# Side-chain swaps in a minibinder against a nuclear transport factor 2 family protein

The starting design was a 76-residue helical minibinder, modelled against a nuclear transport factor 2 family protein from Sphingomonadales. Structures and binding effects alike were predicted from computer models of the interface, not measured.

Target sequence: MEKAAAETLFRAALEALKRGDTRPWVEMFADDGVMEFPFGLPGYPPAVEGKARIADYLDDYPDNLAISKIRELVFHHAGDTMIVEFSIEGTAVATGRPYNQAYVSVIYFAGDQIRRYRDYWNPVTAIEALGGVDALVHFGKSGTHGA

Starting binder sequence: GAEEAAREVREVAGNPKKAYEVAKKFYDEHGSYASEIGERNFRRAAKLAEKLPANTTNESILSLLLDFIEDVAENQ

The two are predicted to dock like this:
């Protein structure tokens, strides 16, 4: 995928997620694409394999985290790999606590689709916002996730 | 209407429960026009209103309520 097109697509997907629409995010993935969570705690899924399961994983995201601002997008490219540094401001819906998270996303493309997305985030931030270790683990597994 | 509801939400932004109540009145009158995403955003705001302190401006609930009102207006 052309670098500028990949950046535009990622920005649009993130803005849609902020509005509560997960579909543009899911649409970026190949059918056999994978999301990975290297900083996930014990009990958090290490990966979500397949576009259909990624859709299930993300379906509850807007119900748990309400993004108010997207900040500091910085893109790096190395061949078919795109690395995105960004942060968000938001609120955890269940607790009313702030969720101000910094991300590094390492994204491996195959042609015009994401084959692998490594989702790095600060687990301490997530624990504090969601209300504890068990709450974060449940967020990773809640409802239709992983099944 | 939608413009009036949005103005009222902003006027009471320092009280999330009051901001929610303004939007709930608008929902009761016009909510049938909401898209699925708009409806979901209103419900997320309702949940936040239960958790947020009464004397704090919270940008997340304001965004949800204003996005909901705008969604309804766009579908009328």

The binder sat mainly on its third helix. At one end, Ile37, Arg40, Asn41 and Arg44 met a largely polar target surface around Arg19, Asp21, Asp59, Pro62 and Asp63. Further along, binder Lys47, Leu48, Lys51 and the loop residue Leu52 lay against the target stretch from Thr91 to Gly96. Binder Asn58, in the same loop, and Ser60, in helix 4, hydrogen-bonded to target Thr91. Each variant was built on the running best and compared with it.

## Variant 1: Leu48Ala

Binder Leu48, in helix 3, packed against target Thr91 and Val93. Cutting it back to alanine was predicted to weaken binding sharply, and the complex could not be modelled reliably. A lone methyl group probably left empty the space that leucine had filled.

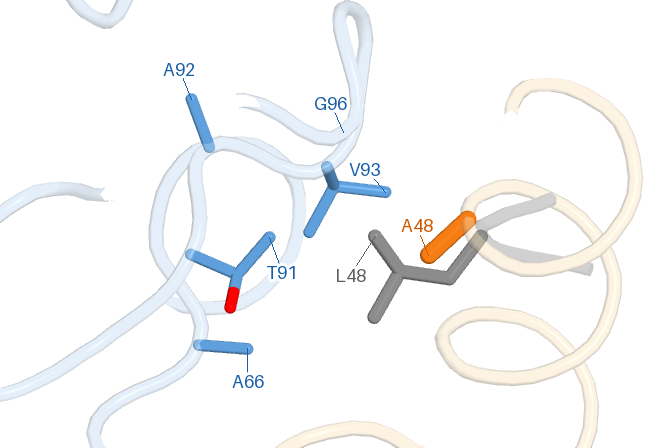
Leu48Ala overlaid on the earlier pose near target Thr91 and Val93, with the old side chain gray, the new one orange and target residues blue. Here and below, any dashes link polar atoms that lie close in one sampled model; the discussion ignores those that don't recur across predictions.

## Variant 2: Arg40Pro + Leu48Ile + Leu52Phe

Binder Arg40 formed a salt bridge with target Asp63 and a hydrogen bond to the Asp59 backbone, while Leu48 rested on target Thr91 and Val93, and Leu52 on Gly96. Together the swaps were predicted to weaken binding greatly, leaving no dependable pose. Proline removes the charge and tends to disrupt helices, but the loss could not be assigned to any one swap.

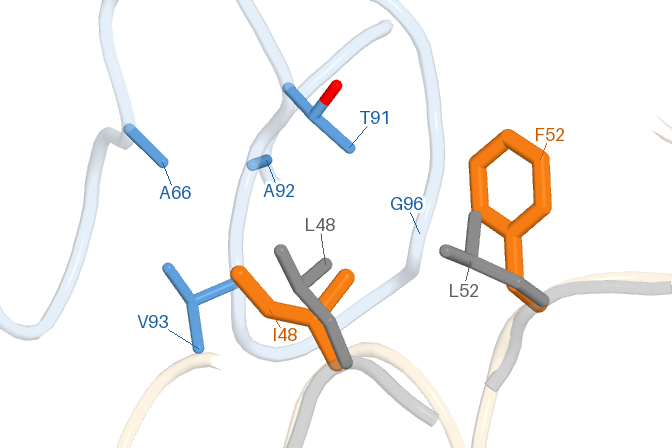
Leu48Ile and Leu52Phe overlaid on the earlier pose, near target Thr91, Val93 and Gly96.

## Variant 3: Leu48Asn

Asparagine replaced the binder leucine lying against target Thr91 and Val93. Predicted binding weakened severely, and no trustworthy placement emerged. Asparagine branches like leucine but is polar, so this result and the alanine one suggested that the site needed both bulk and hydrophobic character.

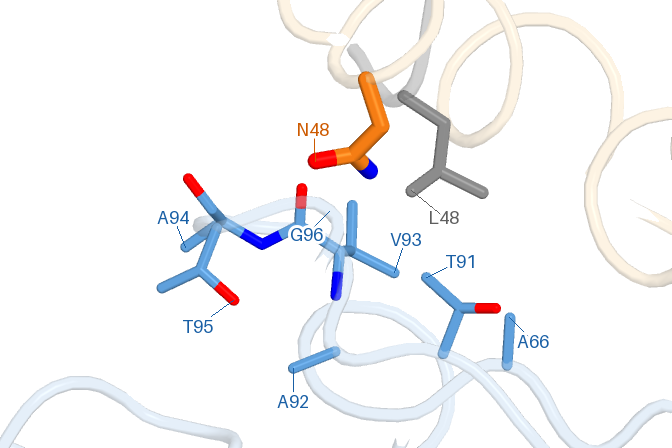
Leu48Asn superimposed on the earlier pose, beside target Ala66 and Thr91 through Gly96.

## Variant 4: Glu59Val

Binder Glu59, in helix 4, only grazed target Ser68. The swap to valine was predicted to weaken binding. Valine did pack on Ser68, so the contacts did not explain the decline, although beta-branched residues are often a poor fit for helices. The starting design remained the running best.

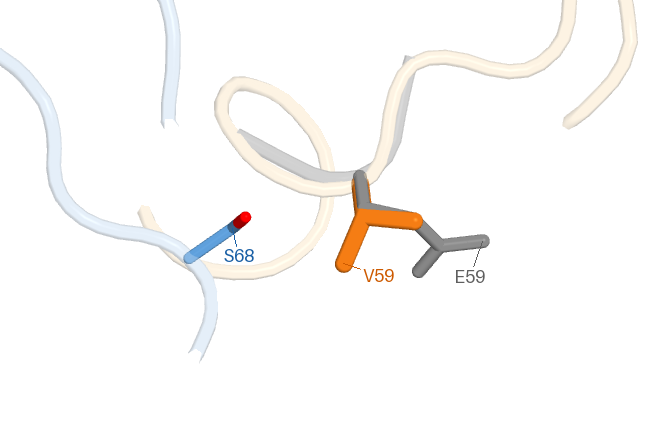
Glu59Val beside target Ser68.

## Variant 5: Lys51Ala

Binder Lys51, late in helix 3, lay across target Ala94 and Thr95. Shortening it to alanine was predicted to strengthen binding, and this variant became the running best. Ala51 touched only Thr95. A compact, helix-friendly residue may have suited this target loop better than a long, charged chain that had to be held still against it.

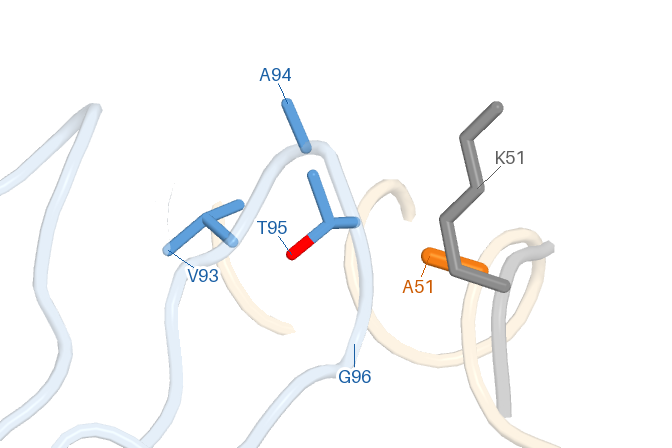
Lys51Ala next to the target loop from Val93 to Gly96.

## Variant 6: Leu65Ile

Binder Leu65, in helix 4, made no consistent contact with the target. With isoleucine there, predicted binding was essentially unchanged, and the swap was not kept. Isoleucine also stayed clear of the target, as suited a neutral exchange of similar residues away from the interface.

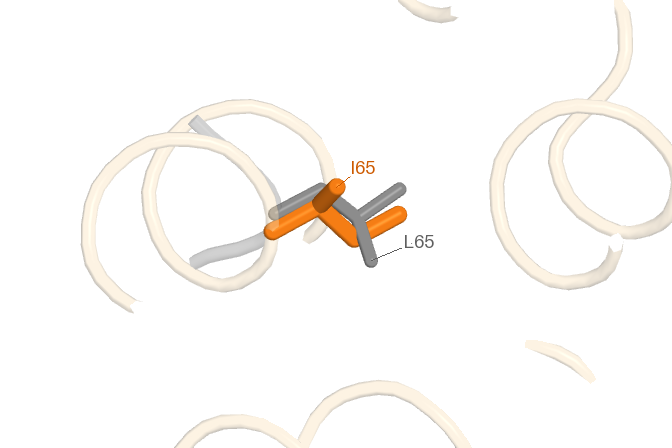
Leu65Ile, with no target residue near enough to be drawn.

## Variant 7: Leu52Asn

Binder Leu52, just past helix 3, rested on target Gly96. Asparagine was predicted to weaken binding heavily, and the binder's placement became uncertain. Glycine leaves a flat patch of backbone exposed, which a nonpolar leucine probably covered better than a shorter, water-seeking amide could.

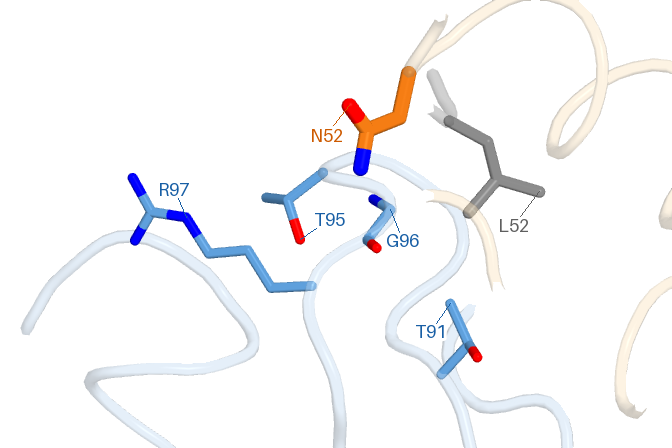
Leu52Asn near target Thr91, Thr95, Gly96 and Arg97.

## Variant 8: Glu59Tyr + Ile61Leu + Leu65Ile

All three swaps lay in binder helix 4, where Glu59 brushed target Ser68 and neither Ile61 nor Leu65 touched the target consistently. The combination was predicted to strengthen binding and joined Ala51 in the running best.

Tyr59 still only brushed Ser68, and Leu61 and Ile65 stayed off the target. Elsewhere, binder Lys47 gained packing on target Ala94, and binder Leu64 on target Ala66, suggesting that the helices had settled a little differently. Leu65Ile had been neutral alone, but the other two swaps were never separated, so the credit belonged to the set.

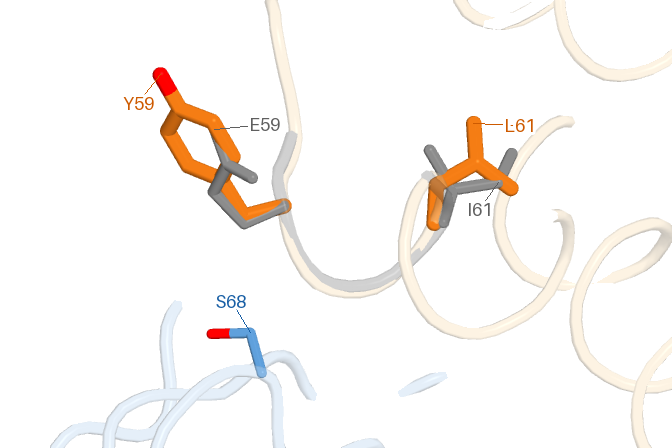
Glu59Tyr and Ile61Leu, shown with target Ser68.

## Variant 9: Arg44Gln

Binder Arg44, in helix 3, packed on target Pro62 and hydrogen-bonded to the backbone of target Pro62 and Leu65. Glutamine was predicted to weaken binding substantially. Gln44 made no lasting contact, and binder Lys47 and Ala51 also lost their packing on the target's Val93 to Thr95 loop. Arginine's reach and hydrogen-bond donors apparently helped seat the whole helix.

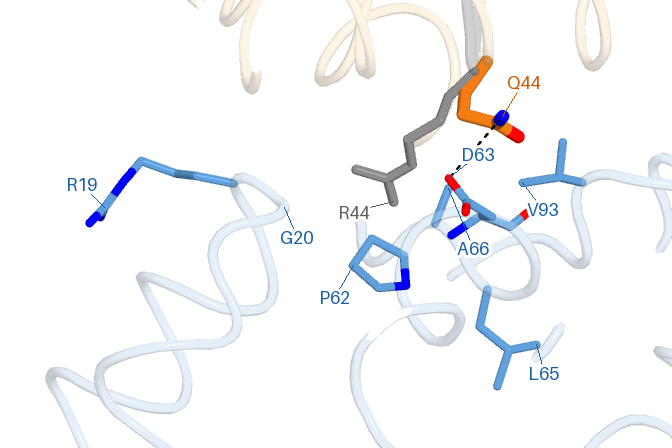
Arg44Gln among target residues including Gly20, Pro62, Asp63 and Leu65.

## Variant 10: Leu48Glu + Tyr59Phe + Ser60Thr

Binder Leu48 packed on target Thr91 and Val93, Tyr59 skimmed target Ser68, and Ser60 hydrogen-bonded to target Ala66 and Thr91. This set was predicted to weaken binding drastically and yielded no reliable complex. A charge in the nonpolar site at 48 was a plausible cause, given the earlier swaps there, but the other two changes could not be cleared.

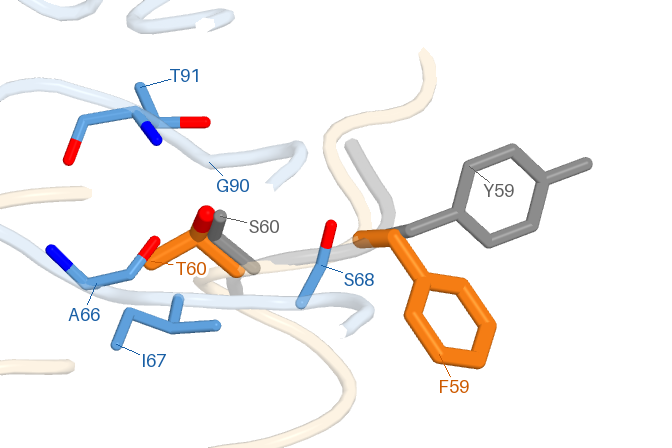
Ser60Thr and Tyr59Phe overlaid on the earlier pose, near target Ala66, Ser68 and Thr91.

## Variant 11: Asn58Ser

Binder Asn58, in the loop before helix 4, hydrogen-bonded to target Thr91. Serine was predicted to weaken binding by a wide margin. Ser58 hardly reached Thr91 and the hydrogen bond disappeared. Although still polar, the side chain was probably too short.

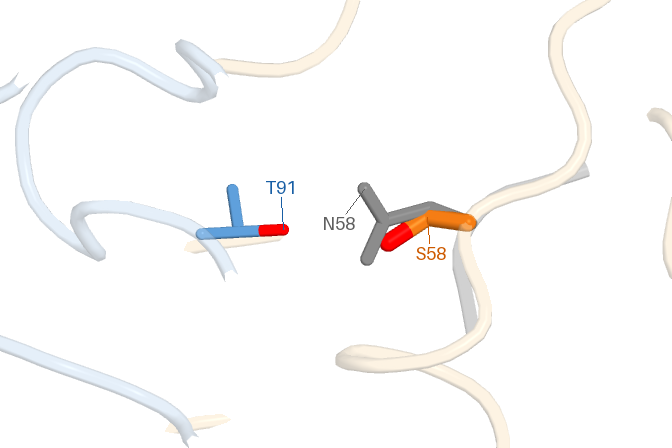
Asn58Ser beside target Thr91.

## Variant 12: Arg40Phe

In the running best, binder Arg40 paired with target Asp63, hydrogen-bonded to the Asp59 backbone and leaned on Pro62. With phenylalanine, predicted binding weakened sharply and no credible pose remained. An aromatic ring could in principle pack on proline, but it lacked the charge and donors that this acidic patch seemed to need.

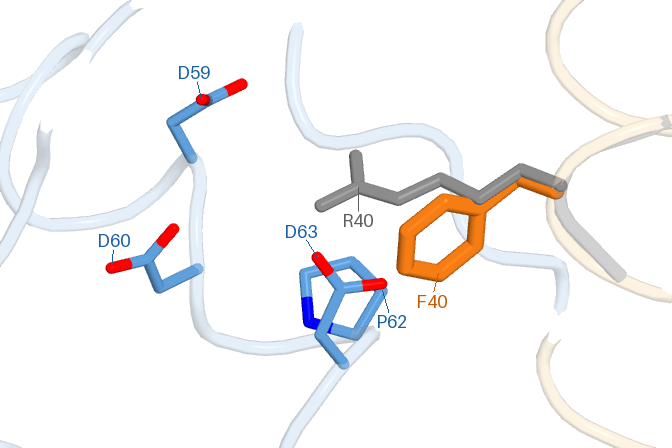
Arg40Phe superimposed on the earlier pose, facing target Asp59, Asp60, Pro62 and Asp63.

## Variant 13: Arg40Ser + Arg44Leu + Leu52Phe

Binder Arg40 and Arg44 supplied hydrogen bonds and a salt bridge around target Pro62 and Asp63, while Leu52 covered target Gly96. The swaps were predicted to weaken binding greatly, and the binder could not be placed with confidence. Losing both arginines was a likely explanation, since each had proved sensitive alone. Phenylalanine at 52 had appeared only in combinations, so its own effect stayed unknown.

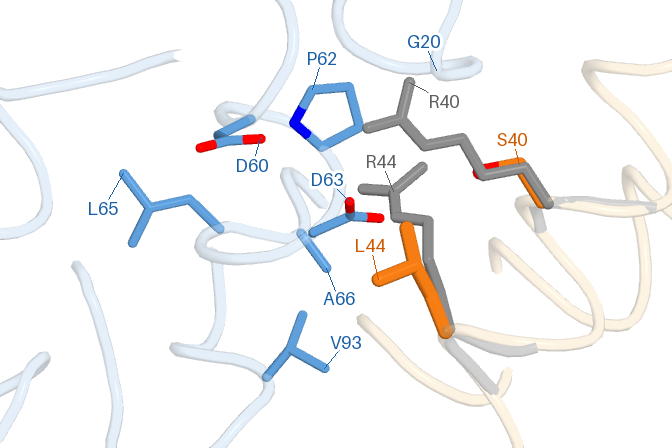
Arg44Leu and Arg40Ser overlaid on the earlier pose, near target Gly20, Pro62 and Asp63.

## Variant 14: Ala51Arg

Binder Ala51 sat against target Thr95. Lengthening it to arginine was predicted to weaken binding considerably. Yet Arg51 packed on Ala94 and Thr95 and hydrogen-bonded to the Ala94 backbone, so the contacts alone did not account for the loss. Both long, positive residues had now fared worse than alanine, perhaps because confining them cost more than their contacts repaid.

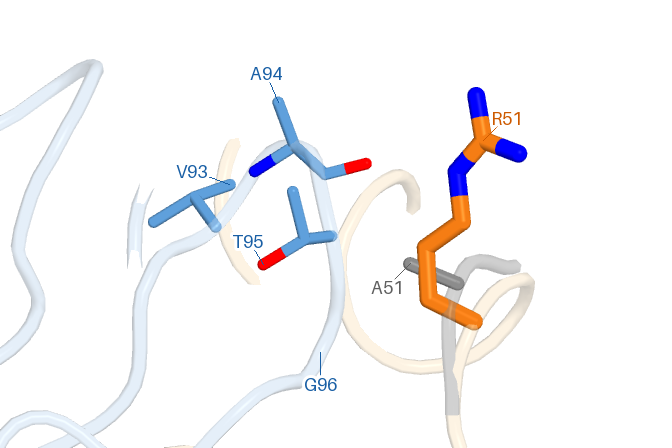
Ala51Arg against target Val93, Ala94, Thr95 and Gly96.

## Variant 15: Ile37Thr

Binder Ile37, early in helix 3, packed on target Asp21. Threonine was predicted to strengthen binding and was carried into the running best.

Thr37 packed on both Gly20 and Asp21. Binder Arg40 gained a salt bridge with target Asp59, while binder Arg44 exchanged its hydrogen bond to the target Leu65 backbone for one to Gly20 and began packing on Asp63. A smaller, more polar residue probably suited this charged loop and let the arginines settle more favorably.

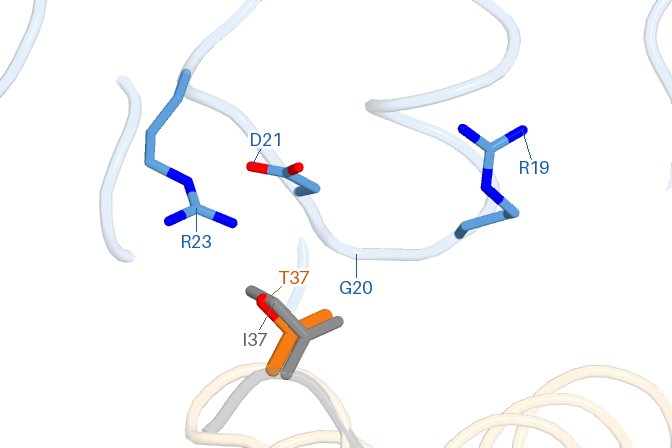
Ile37Thr beside target Arg19, Gly20, Asp21 and Arg23.

## Variant 16: Ser60Gln

Binder Ser60 packed on target Ala66 and hydrogen-bonded to the backbones of Ala66 and Thr91, as well as to the Thr91 side chain. Glutamine was predicted to weaken binding severely, with no convincing pose. The space between these strand residues probably fitted a short hydroxyl side chain but not a long amide.

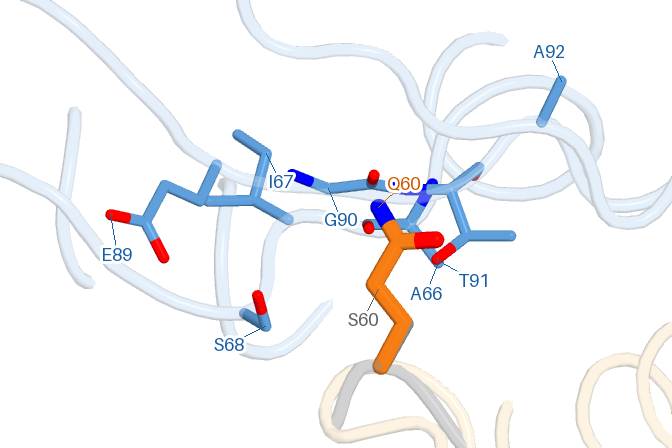
Ser60Gln overlaid on the earlier pose, among target residues including Ala66, Ser68 and Thr91.

## The best design

Variant 15 was the best overall, carrying Ile37Thr + Lys51Ala + Glu59Tyr + Ile61Leu + Leu65Ile. It was predicted to bind far more strongly than the starting design, with a confidently modelled interface.

Final binder sequence: GAEEAAREVREVAGNPKKAYEVAKKFYDEHGSYASETGERNFRRAAKLAEALPANTTNYSLLSLILDFIEDVAENQ

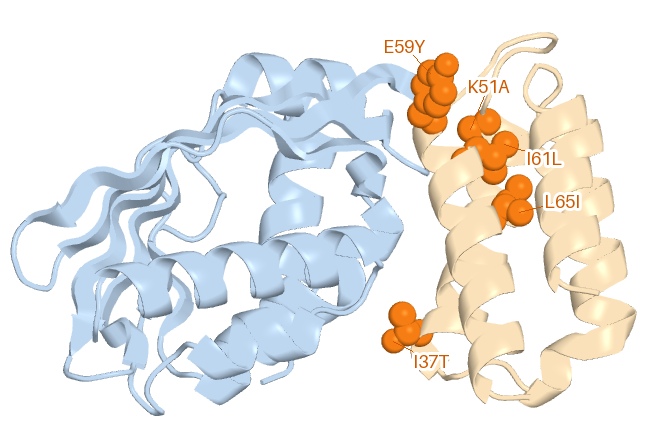
The whole final complex, with the target pale blue, the binder pale orange and side chains that differ from the start as orange spheres.

## What this target wants from a binder

The predictions favored arginine at binder positions 40 and 44, bringing reach, positive charge and hydrogen-bond donors to target Asp59, Asp63 and the nearby backbone. They favored leucine at 48 and 52, covering target Thr91, Val93 and Gly96. Around target Thr91 and Ala66, they favored polar side chains of the right length: asparagine at 58 and serine at 60. Binder Asn41, Lys47 and Leu64 also contacted the target but were never swapped.

Against the target's loops, smaller residues did better, with threonine at binder 37 and alanine at 51. Tyr59, Leu61 and Ile65 were supported only as a group.

The predictions argued against uncharged replacements for either arginine, alanine at 48, a polar amide at 48 or 52, serine at 58, valine at 59, glutamine at 60 and long positive side chains at 51. Extra contacts, as Val59 and Arg51 showed, did not guarantee stronger predicted binding.